The surface this antibody Fv covered on its target, a DUF370 domain-containing protein from Ammonifex, took in a short strand, the face of a helix and the loops nearby. In the starting model, CDR-H3 paired with the strand through backbone hydrogen bonds, CDR-H2 lay against the helix, and CDR-H1 sat between the helix and the loops.

The target sequence was: MLVHLGGDVTVHKKEIVAILNSEVGEAPSTKEFLRAMRDEGRLINLAGESKRRSIVITSDKVYITYLSCSALKRRAENLLLED

The starting design was: VH: QVQLQESGPGLVKPSETLSLTCTVSGGSISKRIRLWGWIRQPPGKGLEWIGSILGGEIPTYNPSLKSRVTISVDTSKNQFSLKMNSMTAADTAVYYCARIEPFPGFGVFGMSNVYFDYWGQGTLVTVSS VL: QSALTQPPSVSGAPGQRVAISCTGSSANISADNPVHWYQQLPRTAPKLLIYGSSKRPSGVPDRFSGSQSGTSASLVITGLQPEDEADYFCQSSGVGSGSQVFGTGTKVTVL

Nothing was measured in a laboratory: every structure and every effect came from computational prediction. Residues are numbered sequentially along each chain, without an antibody numbering scheme.

The first design, containing heavy L35N/E57I/G107Y/F109V, was predicted to bind the target far more loosely than the start. Heavy Glu57 in CDR-H2 had rested on target Phe33, while heavy Leu35 in CDR-H1 and heavy Gly107 and Phe109 in CDR-H3 had only grazed target Val17, Lys73 and Ile19, respectively. The variant could not be placed reliably, so no single edit could be blamed. The start remained the current lead.

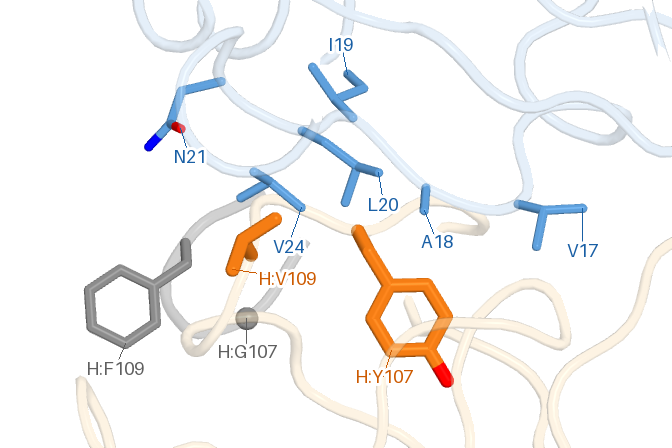
Heavy G107Y/F109V is shown near target Val17, Ala18, Ile19 and Leu20, with old side chains gray, new ones orange and target residues blue. These views use one predicted model apiece and draw its polar contacts as dashes; the discussion ignores those that don't recur across predictions.

Next came heavy S112T in CDR-H3, which gave about as tight a predicted binder as the current lead. Threonine kept serine's hydrogen bonds to the backbone of target Val17 and packed against that residue, as heavy Leu35 now did too. The extra packing brought no clear benefit, and serine stayed.

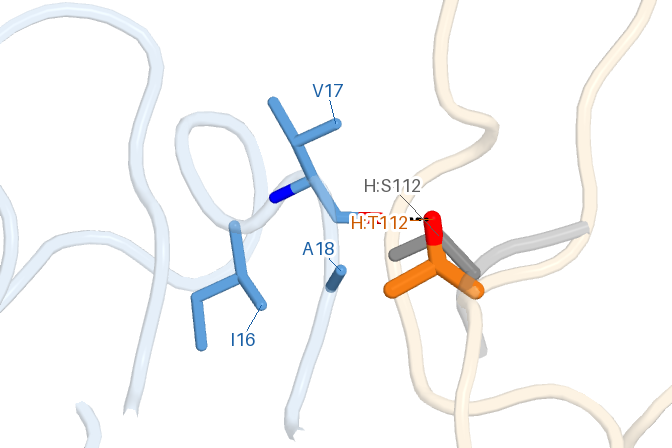
Heavy S112T is shown with target Ile16, Val17 and Ala18.

With heavy S30N/I58F/F109L/G110R, predicted binding went down sharply. Heavy Ile58 in CDR-H2 had lain against target Thr30 and Phe33, and the backbones of heavy Ser30 and Gly110 had bonded to target Arg42 and Ile19, respectively. An arginine replacing glycine might have crowded the strand pairing, but with four edits and no dependable complex, that remained a guess.

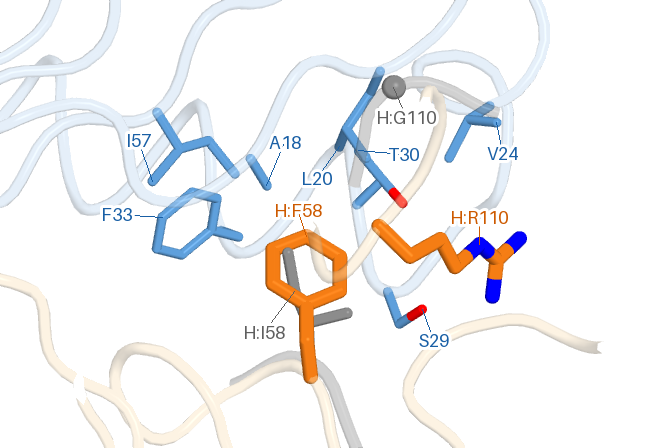
Heavy I58F/G110R is shown near target Ala18, Leu20, Thr30 and Phe33.

The model suggested that heavy I33Y severely hindered recognition of the target. This CDR-H1 isoleucine had nestled among target Phe33, Met37, Arg42, Ser59 and Lys61, with a main-chain hydrogen bond to Ser59. The tyrosine variant found no convincing placement, probably because the pocket could not accommodate a large ring with a polar tip.

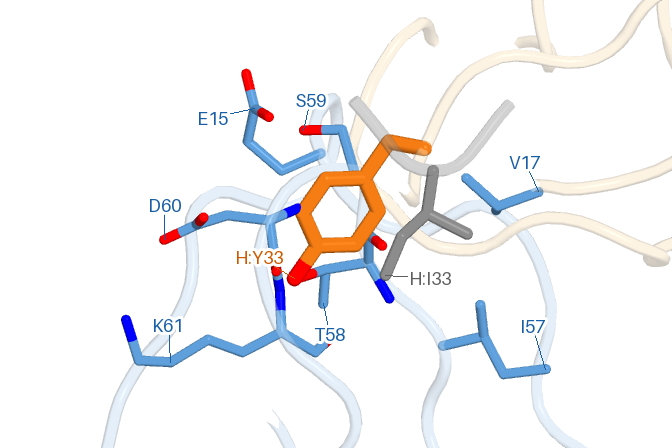
Heavy I33Y, overlaid on the earlier pose, is shown near target Ile57, Thr58, Ser59 and Lys61.

The sequence containing heavy R32N, next door in CDR-H1, was predicted to bind more loosely. Arginine had formed a salt bridge with target Glu15 and had both hydrogen-bonded to and leaned on target Ser59. Asparagine, shorter and neutral, merely brushed target Arg42 and Ser59, apparently lacking the reach and charge to substitute.

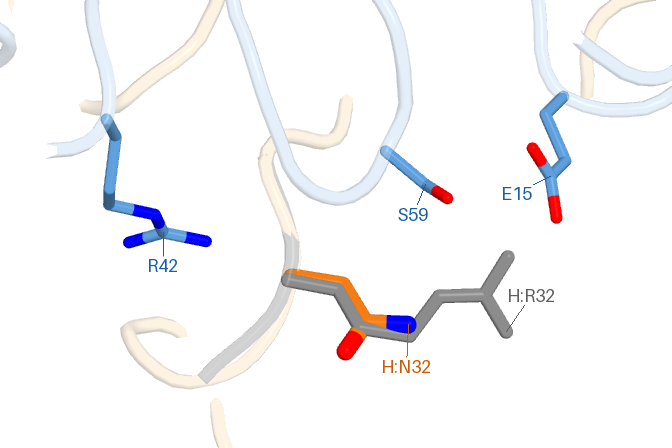
Heavy R32N is shown with target Glu15, Arg42 and Ser59.

When heavy I33L was evaluated, the result was a far looser predicted binder than the current lead. The fit against target Phe33 and Met37 gave way to a complex too uncertain to interpret. Leucine matches isoleucine in size and greasiness but branches one carbon farther out, which suggested that the pocket was sensitive to shape.

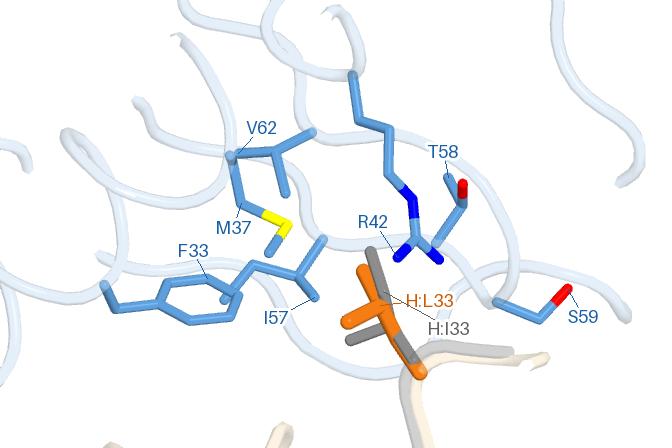
Heavy I33L is shown among target Phe33, Met37, Arg42 and Ser59.

On making heavy I33V, computed binding went down. Valine kept the backbone bond to target Ser59 and the packing on target Phe33 and Ser59, but lost Met37, Arg42 and Lys61. Heavy Lys31 also lost its bond to target Arg42, and heavy Pro102 its packing on target Val17. Valine shares isoleucine's beta branch, which may be why it fared less badly than leucine despite underfilling the site.

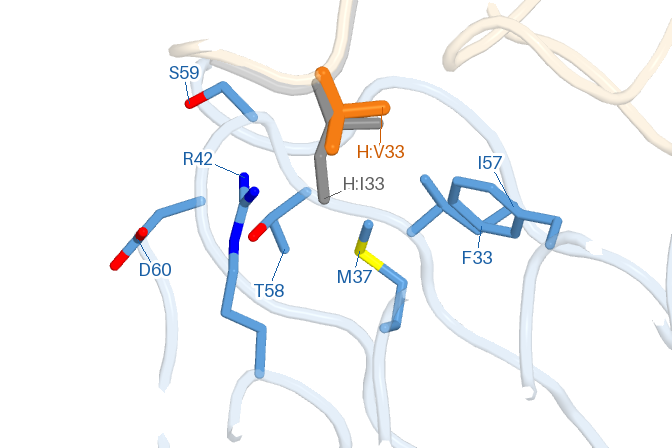
Heavy I33V is shown among target Phe33, Met37, Arg42 and Ser59.

The model indicated that heavy R32D hindered recognition. The salt bridge to target Glu15 and the hydrogen bond to target Ser59 disappeared, leaving only glancing contact with target Arg42 and Ser59. Since neutral asparagine had also done worse, losing arginine's interactions was a simpler explanation than charge repulsion.

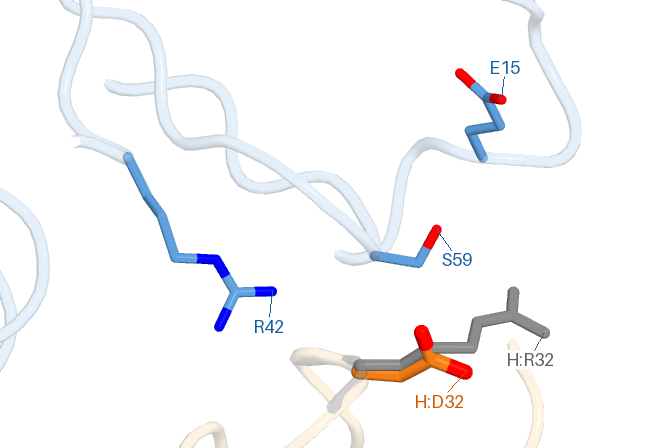
Heavy R32D is shown with target Glu15, Arg42 and Ser59.

The design carrying heavy L35T/L54I/G105S/F109L was expected to bind more loosely. None of these positions had more than a faint contact before or after, although heavy residue 109 shifted from target Ile19 toward Asn21. The cost seemed indirect: heavy Gly110 and Lys31 lost their backbone bonds to target Ile19 and Arg42, respectively, and heavy Pro104 came off target Lys14. The start was still the current lead.

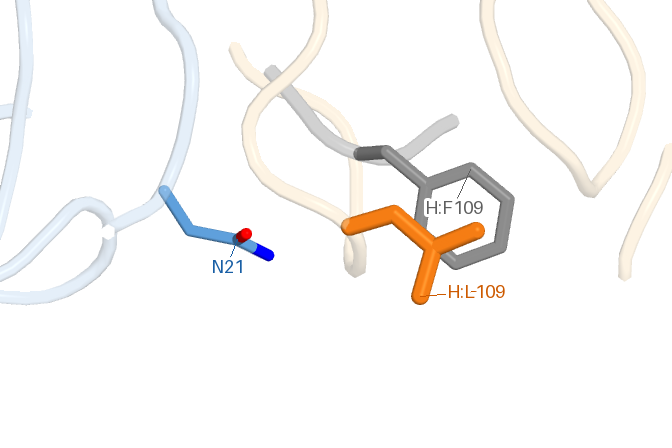
Heavy F109L is shown beside target Asn21.

The next edit was heavy E57Y, and it produced a tighter predicted binder than the current lead. Glutamate had packed only on target Phe33, whereas tyrosine covered Glu32, Phe33 and Ala36 along the target helix. Heavy Phe106 also picked up target Leu72. A broad ring plausibly suited this helix face, and removing a negative charge near target Glu32 may have helped. This design became the current lead.

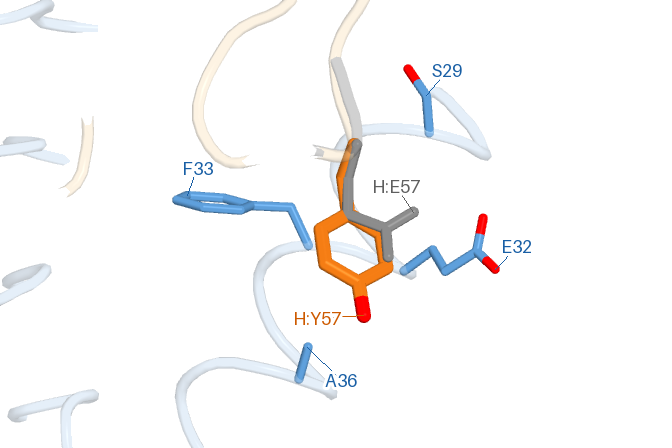
Heavy E57Y is shown with target Ser29, Glu32, Phe33 and Ala36.

When heavy S112T was made on this new background, predicted binding stayed about where it was. This time threonine had no persistent contact, giving up serine's hydrogen bonds to target Val17, while heavy Ile33 lost target Lys61 and heavy Phe106 lost target Leu72. The contacts did not explain the unchanged outcome, and the edit was not kept.

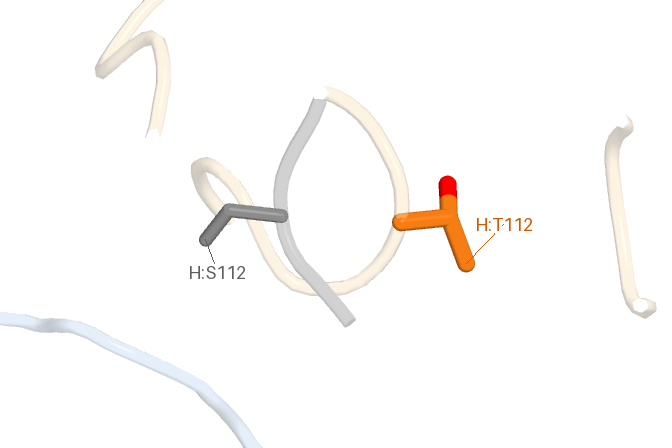
Heavy S112T is shown with the old binder overlaid on the new pose and no target residue close enough to draw.

The model suggested that light G96R had little effect on recognition. Neither glycine nor arginine at this CDR-L3 position engaged the target consistently, so the added charge presumably had no partner. Heavy Phe106 again left target Leu72 at no evident cost, and the current lead stood.

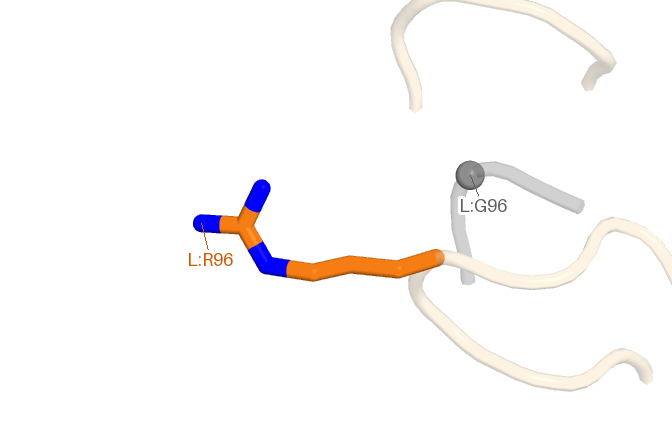
Light G96R is shown with no target residue close enough to draw.

The sequence containing heavy Y57H/I100A/F109S and light S97F was predicted to bind more tightly, and it became the current lead with all four edits. Heavy His57 covered the same helix residues as tyrosine. Light Phe97 in CDR-L3 reached target Ala18 and Leu20, a hydrophobic patch that serine had left unused. In CDR-H3, heavy residue 100 stayed clear of the target, while heavy Ser109 gave up phenylalanine's packing on target Cys69 and just skimmed Ile19.

Nearby, the backbones of heavy Gly107 and Val108 gained hydrogen bonds to target Lys73, heavy Met111 packed on target Val17, and heavy Phe106 left target Leu72. Both the new light-chain contact and a resettled CDR-H3 were plausible contributors, but no variant separated them.

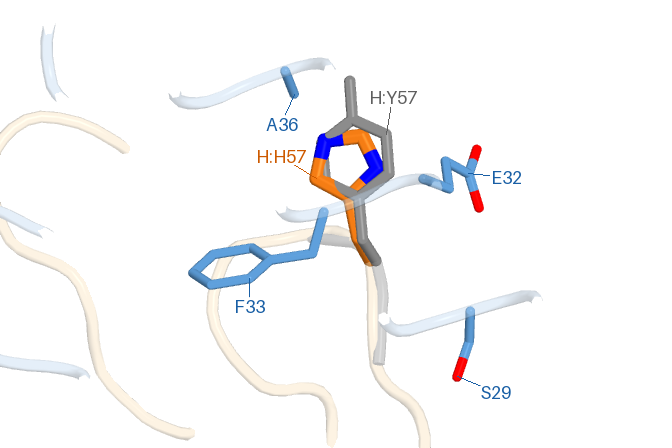
Heavy Y57H is shown with target Ser29, Glu32, Phe33 and Ala36.

Heavy P102L/S109Y/G110M/S112M, all in CDR-H3, came next and gave a looser predicted binder than the current lead. There was plenty of new contact: heavy Leu102 packed on target Val17, heavy Met110 on target Ile19 and Cys69, and heavy Tyr109 on target Lys13, Ile16, Ala18 and Ile19, with hydrogen bonds to the Lys13 and Ile19 backbones. However, heavy positions 110 and 112 lost their bonds to the strand, and those to target Lys73 vanished. Added bulk apparently could not repay disturbing the loop's hydrogen bonding.

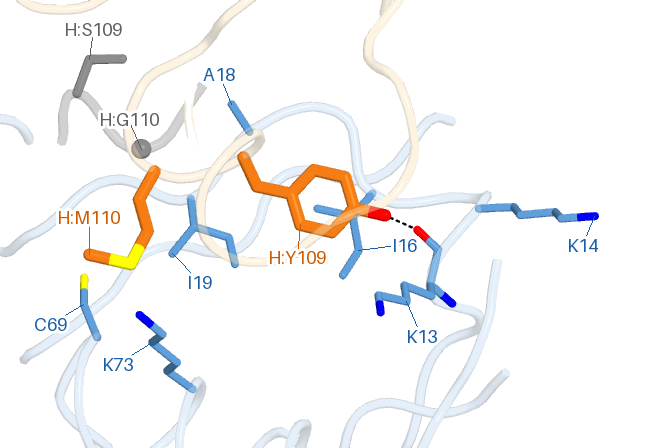
Heavy S109Y/G110M is shown near target Lys13, Ile16, Ile19, Cys69 and Lys73.

With heavy I33L/G55I/I58P/S112I, modelled binding dropped steeply. The antibody adopted a different pose, with heavy Leu33 out of the pocket and against target Lys14 and Glu15. In CDR-H2, heavy Pro58 lay on target Phe33 and Met37, and heavy Ile55 grazed target Ser59. Heavy Ile112 met target Ile57 in place of Val17. The result agreed with heavy I33L alone, though the other edits could have contributed.

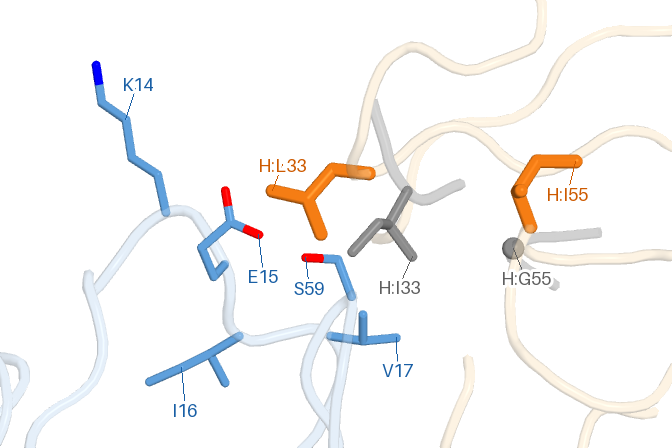
Heavy I33L/G55I is shown near target Lys14, Glu15 and Ser59, with the old binder overlaid on the new pose.

According to the model, heavy R32G hindered recognition. Removing the side chain removed the salt bridge to target Glu15 and the hydrogen bond to target Ser59, and neighbouring heavy Ile33 slipped off target Arg42. As with asparagine and aspartate, the likely cause was the loss of a long, positively charged side chain.

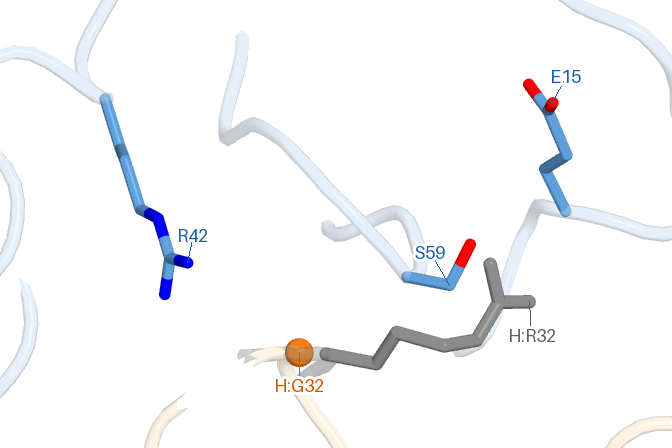
Heavy R32G is shown with target Glu15, Arg42 and Ser59.

The design containing heavy K31R/I33R/F106Y/G110I was computed to bind far more loosely. In the current lead, heavy Phe106 had lain on hydrophobic target Ile16, Ile19 and Ala76, and heavy Lys31 and Gly110 had supplied backbone bonds. No trustworthy complex emerged. Putting a charge in heavy Ile33's pocket was a likely culprit, but it was not tested alone.

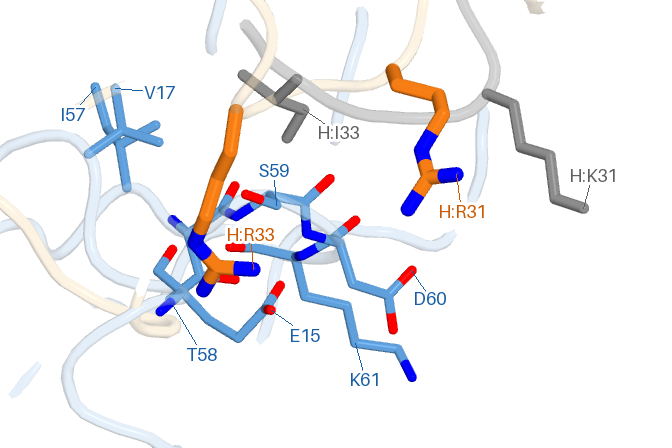
Heavy K31R/I33R, overlaid on the earlier pose, is shown near target Glu15, Ser59, Asp60 and Lys61.

Evaluating heavy H57L/S109G with light D32E/F97L gave a far looser predicted binder than the current lead. Each leucine covered less than the ring it replaced: heavy Leu57 lost target Ala36, and light Leu97 lost target Ala18. Light Glu32 in CDR-L1 now pressed against target Glu77, where aspartate had already placed a like charge, and heavy Gly109 made no lasting contact. Heavy Ser112 gained a bond to target Ile16, but heavy Ser30, Phe106 and Gly107 lost contacts with target Arg42, Ala76 and Lys73, respectively. Reduced packing and repulsion may both have mattered.

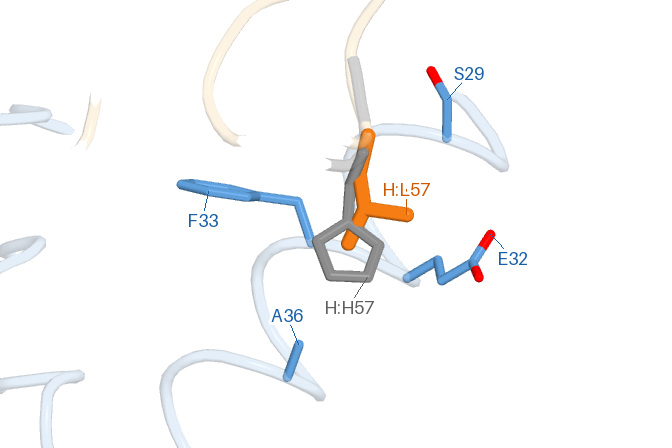
Heavy H57L is shown with target Ser29, Glu32, Phe33 and Ala36.

The best design overall therefore differed from the start by heavy E57H/I100A/F109S and light S97F. It had a confidently modelled interface and was predicted to bind far better than the start.

Its sequence was: VH: QVQLQESGPGLVKPSETLSLTCTVSGGSISKRIRLWGWIRQPPGKGLEWIGSILGGHIPTYNPSLKSRVTISVDTSKNQFSLKMNSMTAADTAVYYCARAEPFPGFGVSGMSNVYFDYWGQGTLVTVSS VL: QSALTQPPSVSGAPGQRVAISCTGSSANISADNPVHWYQQLPRTAPKLLIYGSSKRPSGVPDRFSGSQSGTSASLVITGLQPEDEADYFCQSSGVGFGSQVFGTGTKVTVL

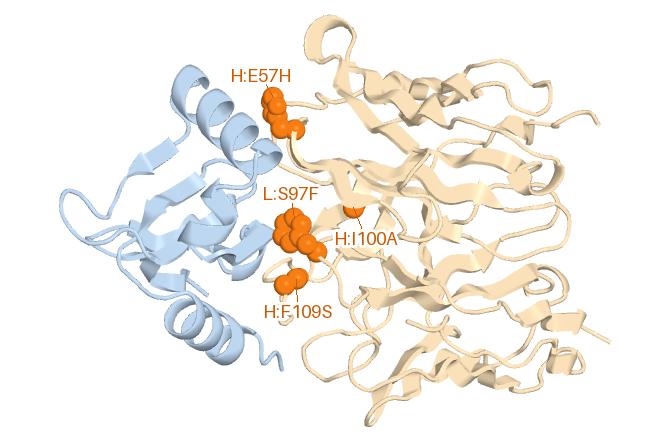
The whole final complex is shown with the target pale blue, the binder pale orange and the side chains that differ from the start as orange spheres.

The predictions most clearly favored two CDR-H1 side chains. Heavy position 33 needed isoleucine's size and branching in the pocket by target Phe33 and Met37, and heavy position 32 needed arginine to reach target Glu15 and Ser59. On the target helix, they favored a ring at heavy position 57, tyrosine or histidine, spanning target Glu32, Phe33 and Ala36 alongside heavy Ile58.

Along the target strand, the evidence came mostly from combined edits and was less certain. It favored small residues at heavy positions 109, 110 and 112, with the CDR-H3 backbone bonding to target Val17, Ile19 and Lys73, although threonine was tolerated at 112. In the best design, heavy Phe106 and light Phe97 covered the hydrophobic surface on and around that strand. The predictions argued against even conservative edits at heavy Ile33 and against shortening heavy Arg32. More tentatively, they disfavored bulk at heavy Gly110, leucine in place of the rings at heavy 57 and light 97, and a longer acidic side chain beside target Glu77.